# Side-chain substitutions in a minibinder for a Crp/Fnr family regulator

The site on this Crp/Fnr family transcriptional regulator from Leadbetterella byssophila posed a problem of mixed chemistry. Hydrophobic side chains on its helices and strands lay among charged and polar groups, so a binder had to cover the former without stranding the latter. All structures and effects on binding described here were computed, not measured.

Target: MKNFALDTYAQCFIISATNLHKTMYAPIIQHVPKGMILSKPGQIYLVKKGVVREFITLNSGDEVTTQMIPEKEYFFCSSKSSRQKYQVLEASILQRMENPGPRELTSILEETLSRIELRAELLKLKRPGERLETFEKQYPNLCNRVPHYHVASLLNITPQTLSRIRRIRALRKRPPS

Starting design: MSDDKKSKKKRKKRRKERQEEVAEIIAEQMLSFIFELYAAGKIEEEELEKILKRFIKAFKRFKSPFKDDDDDDD

Modelled complex:
Amino acid sequence: MKNFALDTYAQCFIISATNLHKTMYAPIIQHVPKGMILSKPGQIYLVKKGVVREFITLNSGDEVTTQMIPEKEYFFCSSKSSRQKYQVLEASILQRMENPGPRELTSILEETLSRIELRAELLKLKRPGERLETFEKQYPNLCNRVPHYHVASLLNITPQTLSRIRRIRALRKRPPS
Amino acid sequence: MSDDKKSKKKRKKRRKERQEEVAEIIAEQMLSFIFELYAAGKIEEEELEKILKRFIKAFKRFKSPFKDDDDDDD
């Protein structure tokens, strides 16, 4: 009688302890393959290695890249009301932030604002070459790591225009052969 | 001649509307997140005011880049 109840309780305890054990050892560090779109709302990540883009799908169906988030920078996956999405542009290592404190949250907000401010500054520049130079001043090697059409979208220029200004710059830096 | 100018003006208007939609989406989400953190007690009123002032300044720049450049796009 009580042995049956104890056996059932012990099985529930073992299952519960096993699930708790798995949750306690679930990795904070996540390896994320290229191209994956992060869909878990309310999560905050630090990019340990790799590059993530923020993008928005407009009512027209067009996608616009609005941020590039490289190593050592945080991003947050928005709450249920967010229209921003986050896509990993190369095989990346992300650290999920558990219960960040107020200072960490302030830093995350300030970093996000800095990326918004950079894009606002870029978009006021008339010349595509100046937009690229301003972006590269902040992120010197990022354009070479990511698909150029996402950089073009961020700078609000065509991919053909981006290719042209990069080619012209490469010719000026070309060593004698 | 007149058709070339109309076509260029239509493309400029669509680009401007596109960037205004982007700016509104960014503003909605950033403000929602900031106030969500404040409501949860995760940032204080001083931090809220500081971040909001900075965001409003950035949003004005982001919302209006094409309005300042509406005259000439060569």

The 74-residue binder met the site with two helices. Each candidate was made from the running best and compared with it. Target residues are labelled as such, and all others belong to the binder.

## E21L, I25V and L37F

E21L, I25V and L37F, all in the first helix, ranked lower. E21 had formed a salt bridge with target R83 and hydrogen bonds with target N59, which leucine could not supply. V25 still touched target I56 and R83, while F37 exchanged target L109 for F76. The polar losses were a plausible cause, and the starting design was kept.

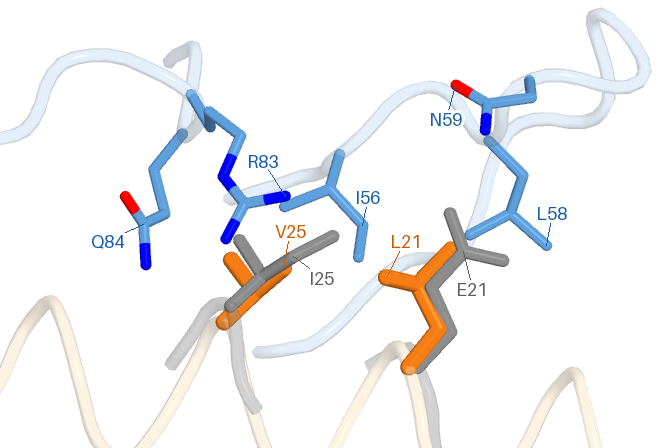
I25V and E21L near target I56, L58, N59 and R83, with old side chains in gray, new ones in orange and target residues in blue. Each close-up shows one of several predicted models, with close polar atoms joined by dashes; a bond that most other predictions lack is treated as absent in the text.

## I25L, L37F and K50V

The candidate with I25L, L37F and K50V also ranked below the start. L25 and F37 retained their predecessors' packing partners, and position 50 made no lasting contact, so the contacts did not explain the decline. Both candidates so far had carried L37F, casting some suspicion on the bulky ring.

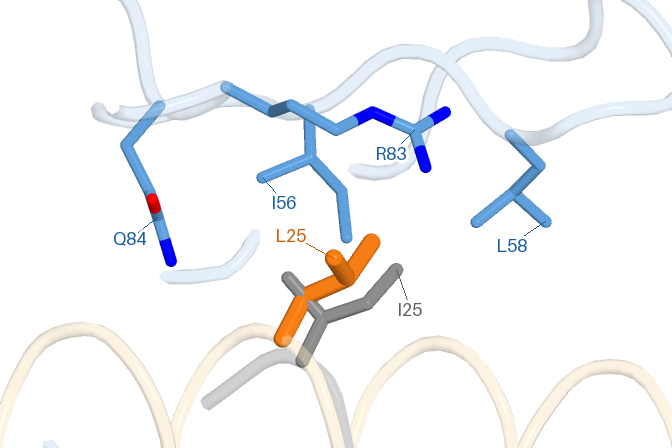
I25L beside target I56, L58, R83 and Q84.

## Q19E, I43V and R54H

Q19E, I43V and R54H left the ranking about level and were not adopted. In the second helix, H54 gave up arginine's salt bridge to target E117 but hydrogen-bonded to target E110. The shorter V43 lost target L109, while E19 gained a salt bridge to target R119. Gains and losses may have cancelled.

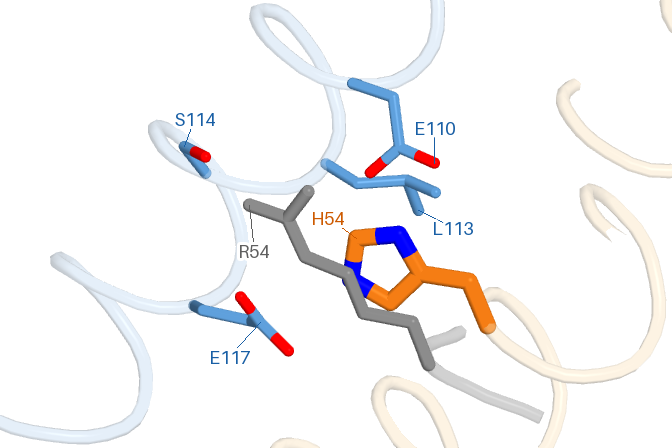
R54H among target E110, L113, S114 and E117.

## Q19T, Q29N, S32D and D72R

Combining Q19T, Q29N, S32D and D72R made little difference. N29 hydrogen-bonded to target S78 and Q84, where glutamine had only rested against the latter, and D32 reached target K80. T19 and R72 had no steady partners. The added polar contacts brought no net predicted gain, and the start remained the running best.

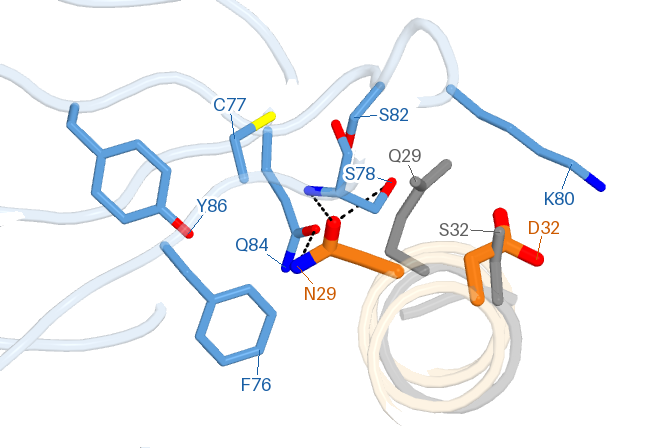
Q29N and S32D near target S78, K80 and Q84.

## E21F, I34R and P65A

With E21F, I34R and P65A, the design ranked far lower. F21 kept contact with target L58 but lost the links to target N59 and R83, again implicating the glutamate. R34 dropped a marginal contact with target L109, although its charge may also have disturbed nearby packing. A65 touched target K124 as well as L123.

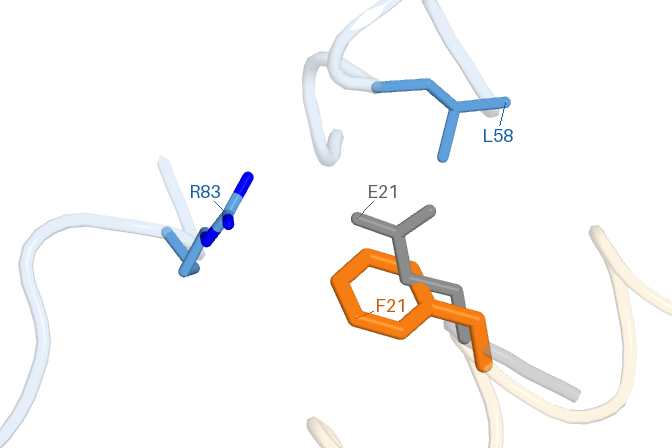
E21F beside target L58 and R83, with the old binder laid onto the new pose.

## E21D, F33L, I43Y and F66Y

E21D, F33L, I43Y and F66Y were expected to hurt binding severely. D21 preserved the charge but lost the salt bridge and hydrogen bonds, suggesting that glutamate's reach mattered. L33 still met target F76 and L109, and added T112, but without an aromatic ring. Y43 lost target L109, and position 66 stayed peripheral.

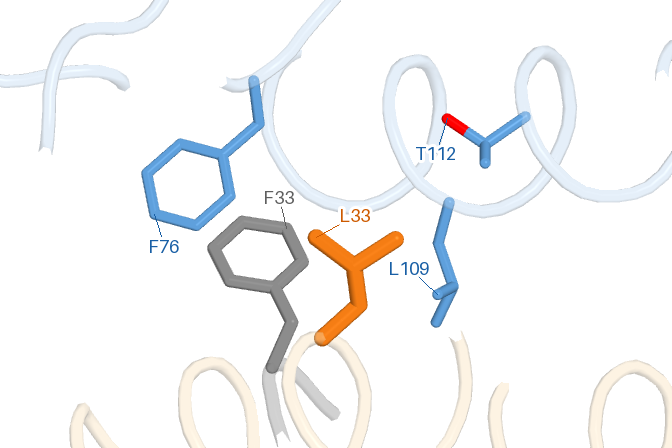
F33L against target F76, L109 and T112.

## Q19D, E21V and R54Y

A lower ranking followed Q19D, E21V and R54Y. V21 had no steady target contact, and Y54 lay against target E110 and L113 without arginine's hydrogen bonds or salt bridge. A new hydrogen bond from D19 to target N156 apparently did not compensate.

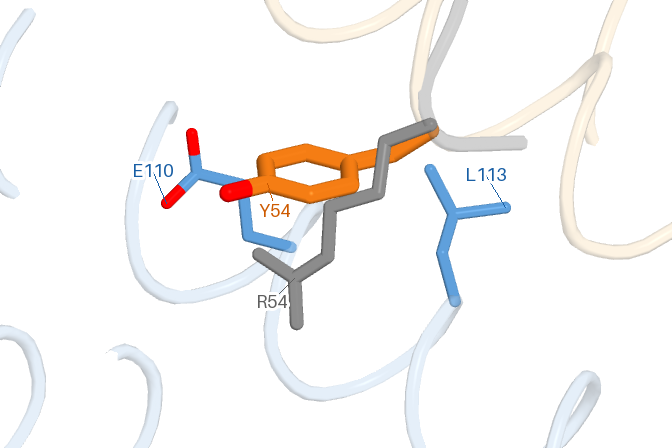
R54Y beside target E110 and L113, with the old binder laid onto the new pose.

## F33L, I43K and D69Y

F33L, I43K and D69Y ranked far below the start. The binder shifted, K43 lost target L109, and Y69 in the acidic tail settled against target P128, I157 and T161. L33 had the same partners as before. This second large drop with F33L, now with E21 intact, suggested a need for the ring, although position 43 had changed both times.

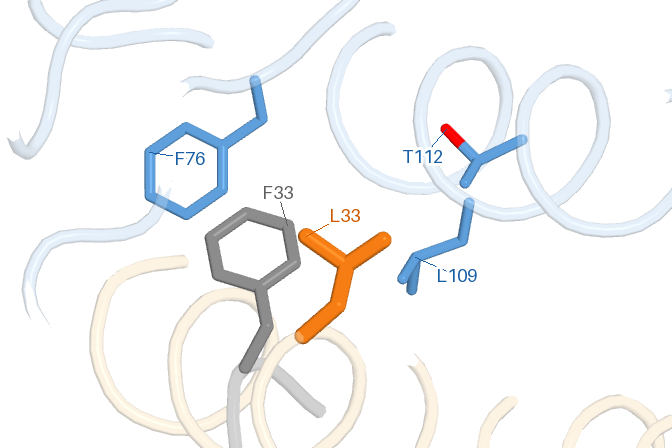
F33L next to target F76, L109 and T112.

## Q19T, Q29N, L37S and K42R

Q19T, Q29N, L37S and K42R ranked higher and became the running best. N29 hydrogen-bonded to target Q84, R42 kept lysine's contact with target L105, and the small S37 largely withdrew from the surface. Meanwhile, M30 gained target F76 and F33 gained target I44. Q19T and Q29N had appeared in a level candidate, so the gain may have come from L37S or K42R, perhaps by letting the helix settle differently.

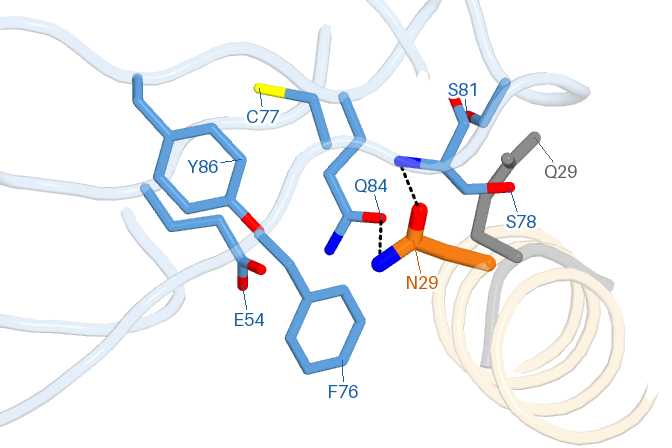
Q29N near target F76, S78 and Q84, with the old binder laid onto the new pose.

## I34D, E36K and D70T

The ranking fell sharply with I34D, E36K and D70T. I34, which had come to rest on target L109, became an aspartate hydrogen-bonded to target S79 in a shifted pose. K36 lost glutamate's hydrogen bond to that serine, and T70 lost a salt bridge to target K126. Placing a charge beside the hydrophobic patch was a likely cause, consistent with I34R.

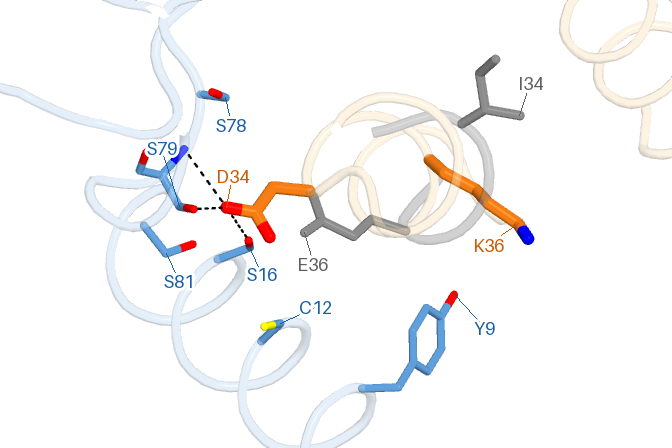
I34D and E36K near target S78, S79 and S81, with the old binder laid onto the new pose.

## E24R, A39G, A58L and D69F

E24R, A39G, A58L and D69F ranked about even with the running best, which was retained. L58 added target I116 to alanine's contact with target E117, and F69 lay against target P128, I157, T158 and T161. Positions 24 and 39 stayed out of contact. Losses elsewhere, including that between I34 and target L109, may have offset the extra packing.

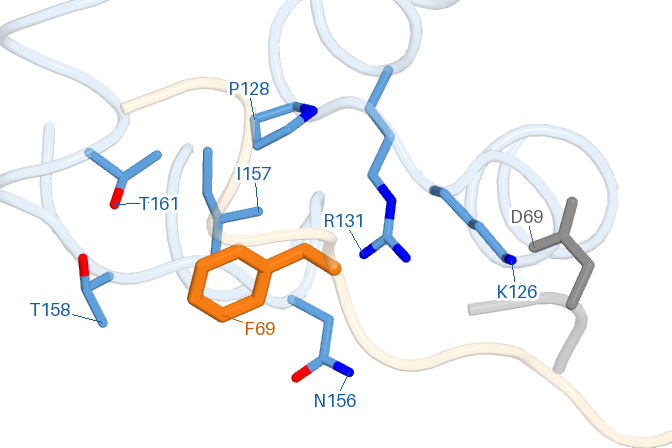
D69F near target P128, I157, T158 and T161, with the old binder laid onto the new pose.

## V22A, E36N and A58I

V22A, E36N and A58I were expected to help, and all were carried forward. I58 reached target L113 and I116 as well as E117, plausibly filling space that alanine had left open. Position 22 switched from target V64 to I56, and N36 gave up the hydrogen bond to target S79. Since A58L had been in a level candidate, added bulk alone was not a sufficient explanation.

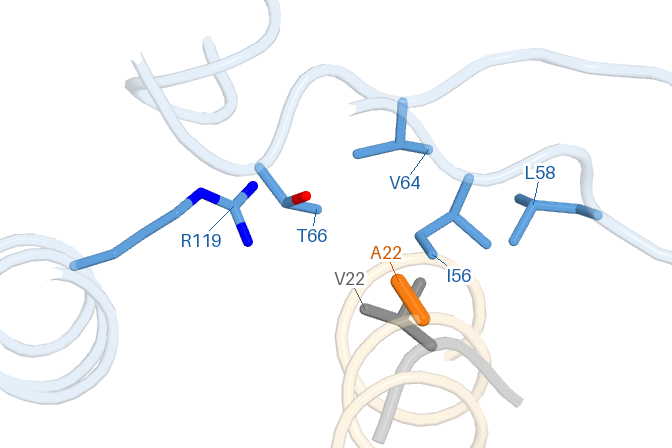
V22A near target I56, L58 and V64.

## R15M, F33Y and A40K

No clear change came from R15M, F33Y and A40K, and they were left behind. Y33 lost target I44 but kept target F76, S78, L105 and L109, consistent with a preference for a large aromatic ring. M15 added target I157 to the contact with target N156, while K40 found no partner.

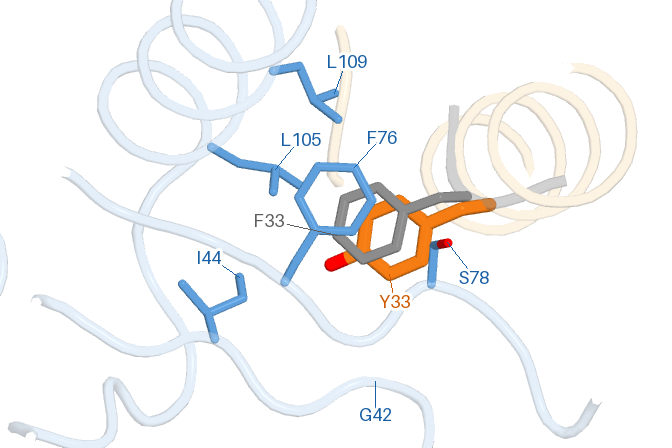
F33Y among target I44, F76, S78, L105 and L109.

## A27M, R61L and P65V

A27M, R61L and P65V raised the ranking and formed the new running best. L61 traded a backbone hydrogen bond to target K124 for packing against target A120 and E121. V65 met target L123 and K124, where proline had by then lost contact, and M27 only grazed target I116. Better nonpolar coverage of the target helix probably contributed. E21 lost its hydrogen bonds to target N59, which therefore seemed dispensable.

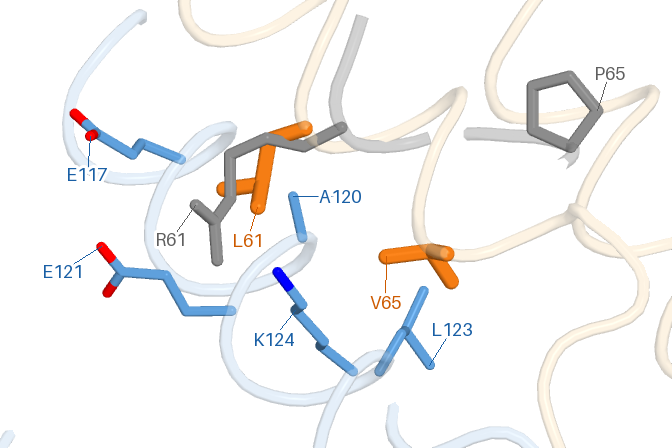
R61L and P65V along target A120, E121, L123 and K124.

## I26V, K50R and I56Q

The ranking held roughly steady with I26V, K50R and I56Q, so the running best stood. V26 lost target E54 and Q84 but kept target I56, T66 and I116. R50 gained a salt bridge to target E110, without a net benefit, and binder position 56 remained outside the interface.

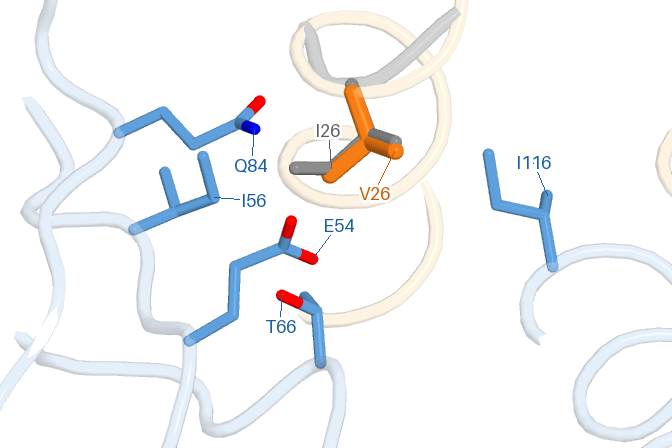
I26V among target E54, I56, T66, Q84 and I116.

## E21L, N29E, F33H and R54Y

E21L, N29E, F33H and R54Y ranked far lower, and the binder could not be placed reliably. The substitutions removed the salt-bridging groups facing target R83, E110 and E117, the amide bonded to target Q84, and the nonpolar ring against target F76. Their individual effects could not be separated.

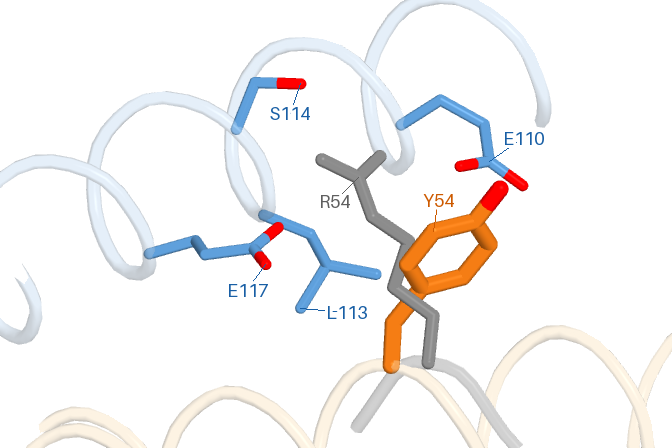
R54Y near target E110, L113, S114 and E117, with the variant laid onto the earlier design's pose.

## I26V, M30I and L52F

I26V, M30I and L52F ranked about the same and were not kept. V26 again held its hydrophobic partners. I30 retained target F76 and gained I116 but lost target L109, T112 and L113, while I34 picked up target L109, perhaps compensating. F52 made no steady contact.

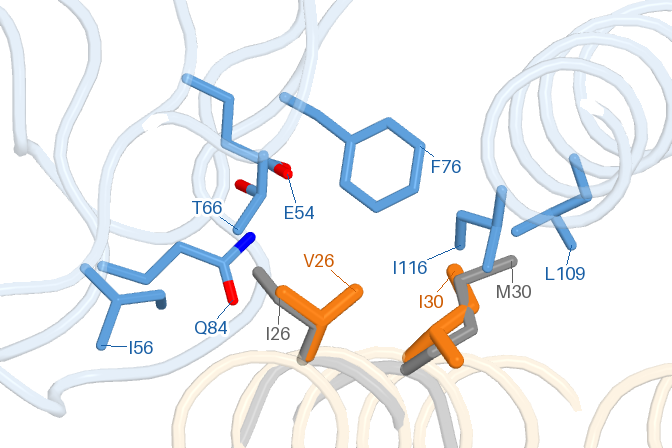
I26V and M30I near target I56, T66, F76, L109 and I116.

## The final design and what the predictions favored

The best design carried Q19T, V22A, A27M, Q29N, E36N, L37S, K42R, A58I, R61L and P65V. It ranked far above the start, with a confidently predicted interface.

Final design: MSDDKKSKKKRKKRRKERTEEAAEIIMENMLSFIFNSYAAGRIEEEELEKILKRFIKIFKLFKSVFKDDDDDDD

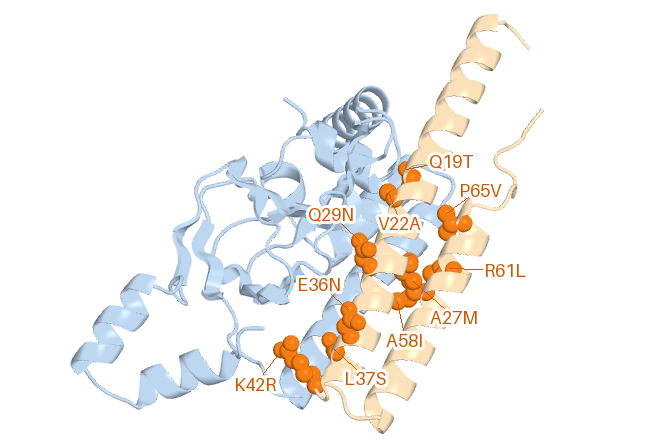
The final complex, with the target in pale blue, the binder in pale orange and side chains that differ from the start as orange spheres.

Because substitutions came in groups, the preferences at single positions remained inferences. The predictions favored a hydrophobic core, with phenylalanine or tyrosine at 33 against target F76, L105 and L109, and aliphatic side chains at 25, 26 and 30 covering target I56, F76, L113 and I116. Nonpolar I58, L61, F62 and V65 extended this coverage along the target helix from L113 to K124. Small residues suited positions 22 and 37.

Around the core, the predictions favored glutamate at 21, long enough to reach target R83, and an amide at 29 beside target Q84. Arginine at 54 paired with target E110 and E117, although histidine was tolerated in one combination. The changes to avoid were those recurring in lower-ranked candidates: replacement of E21, leucine at 33, a charge at 34, phenylalanine at 37 and tyrosine at 54.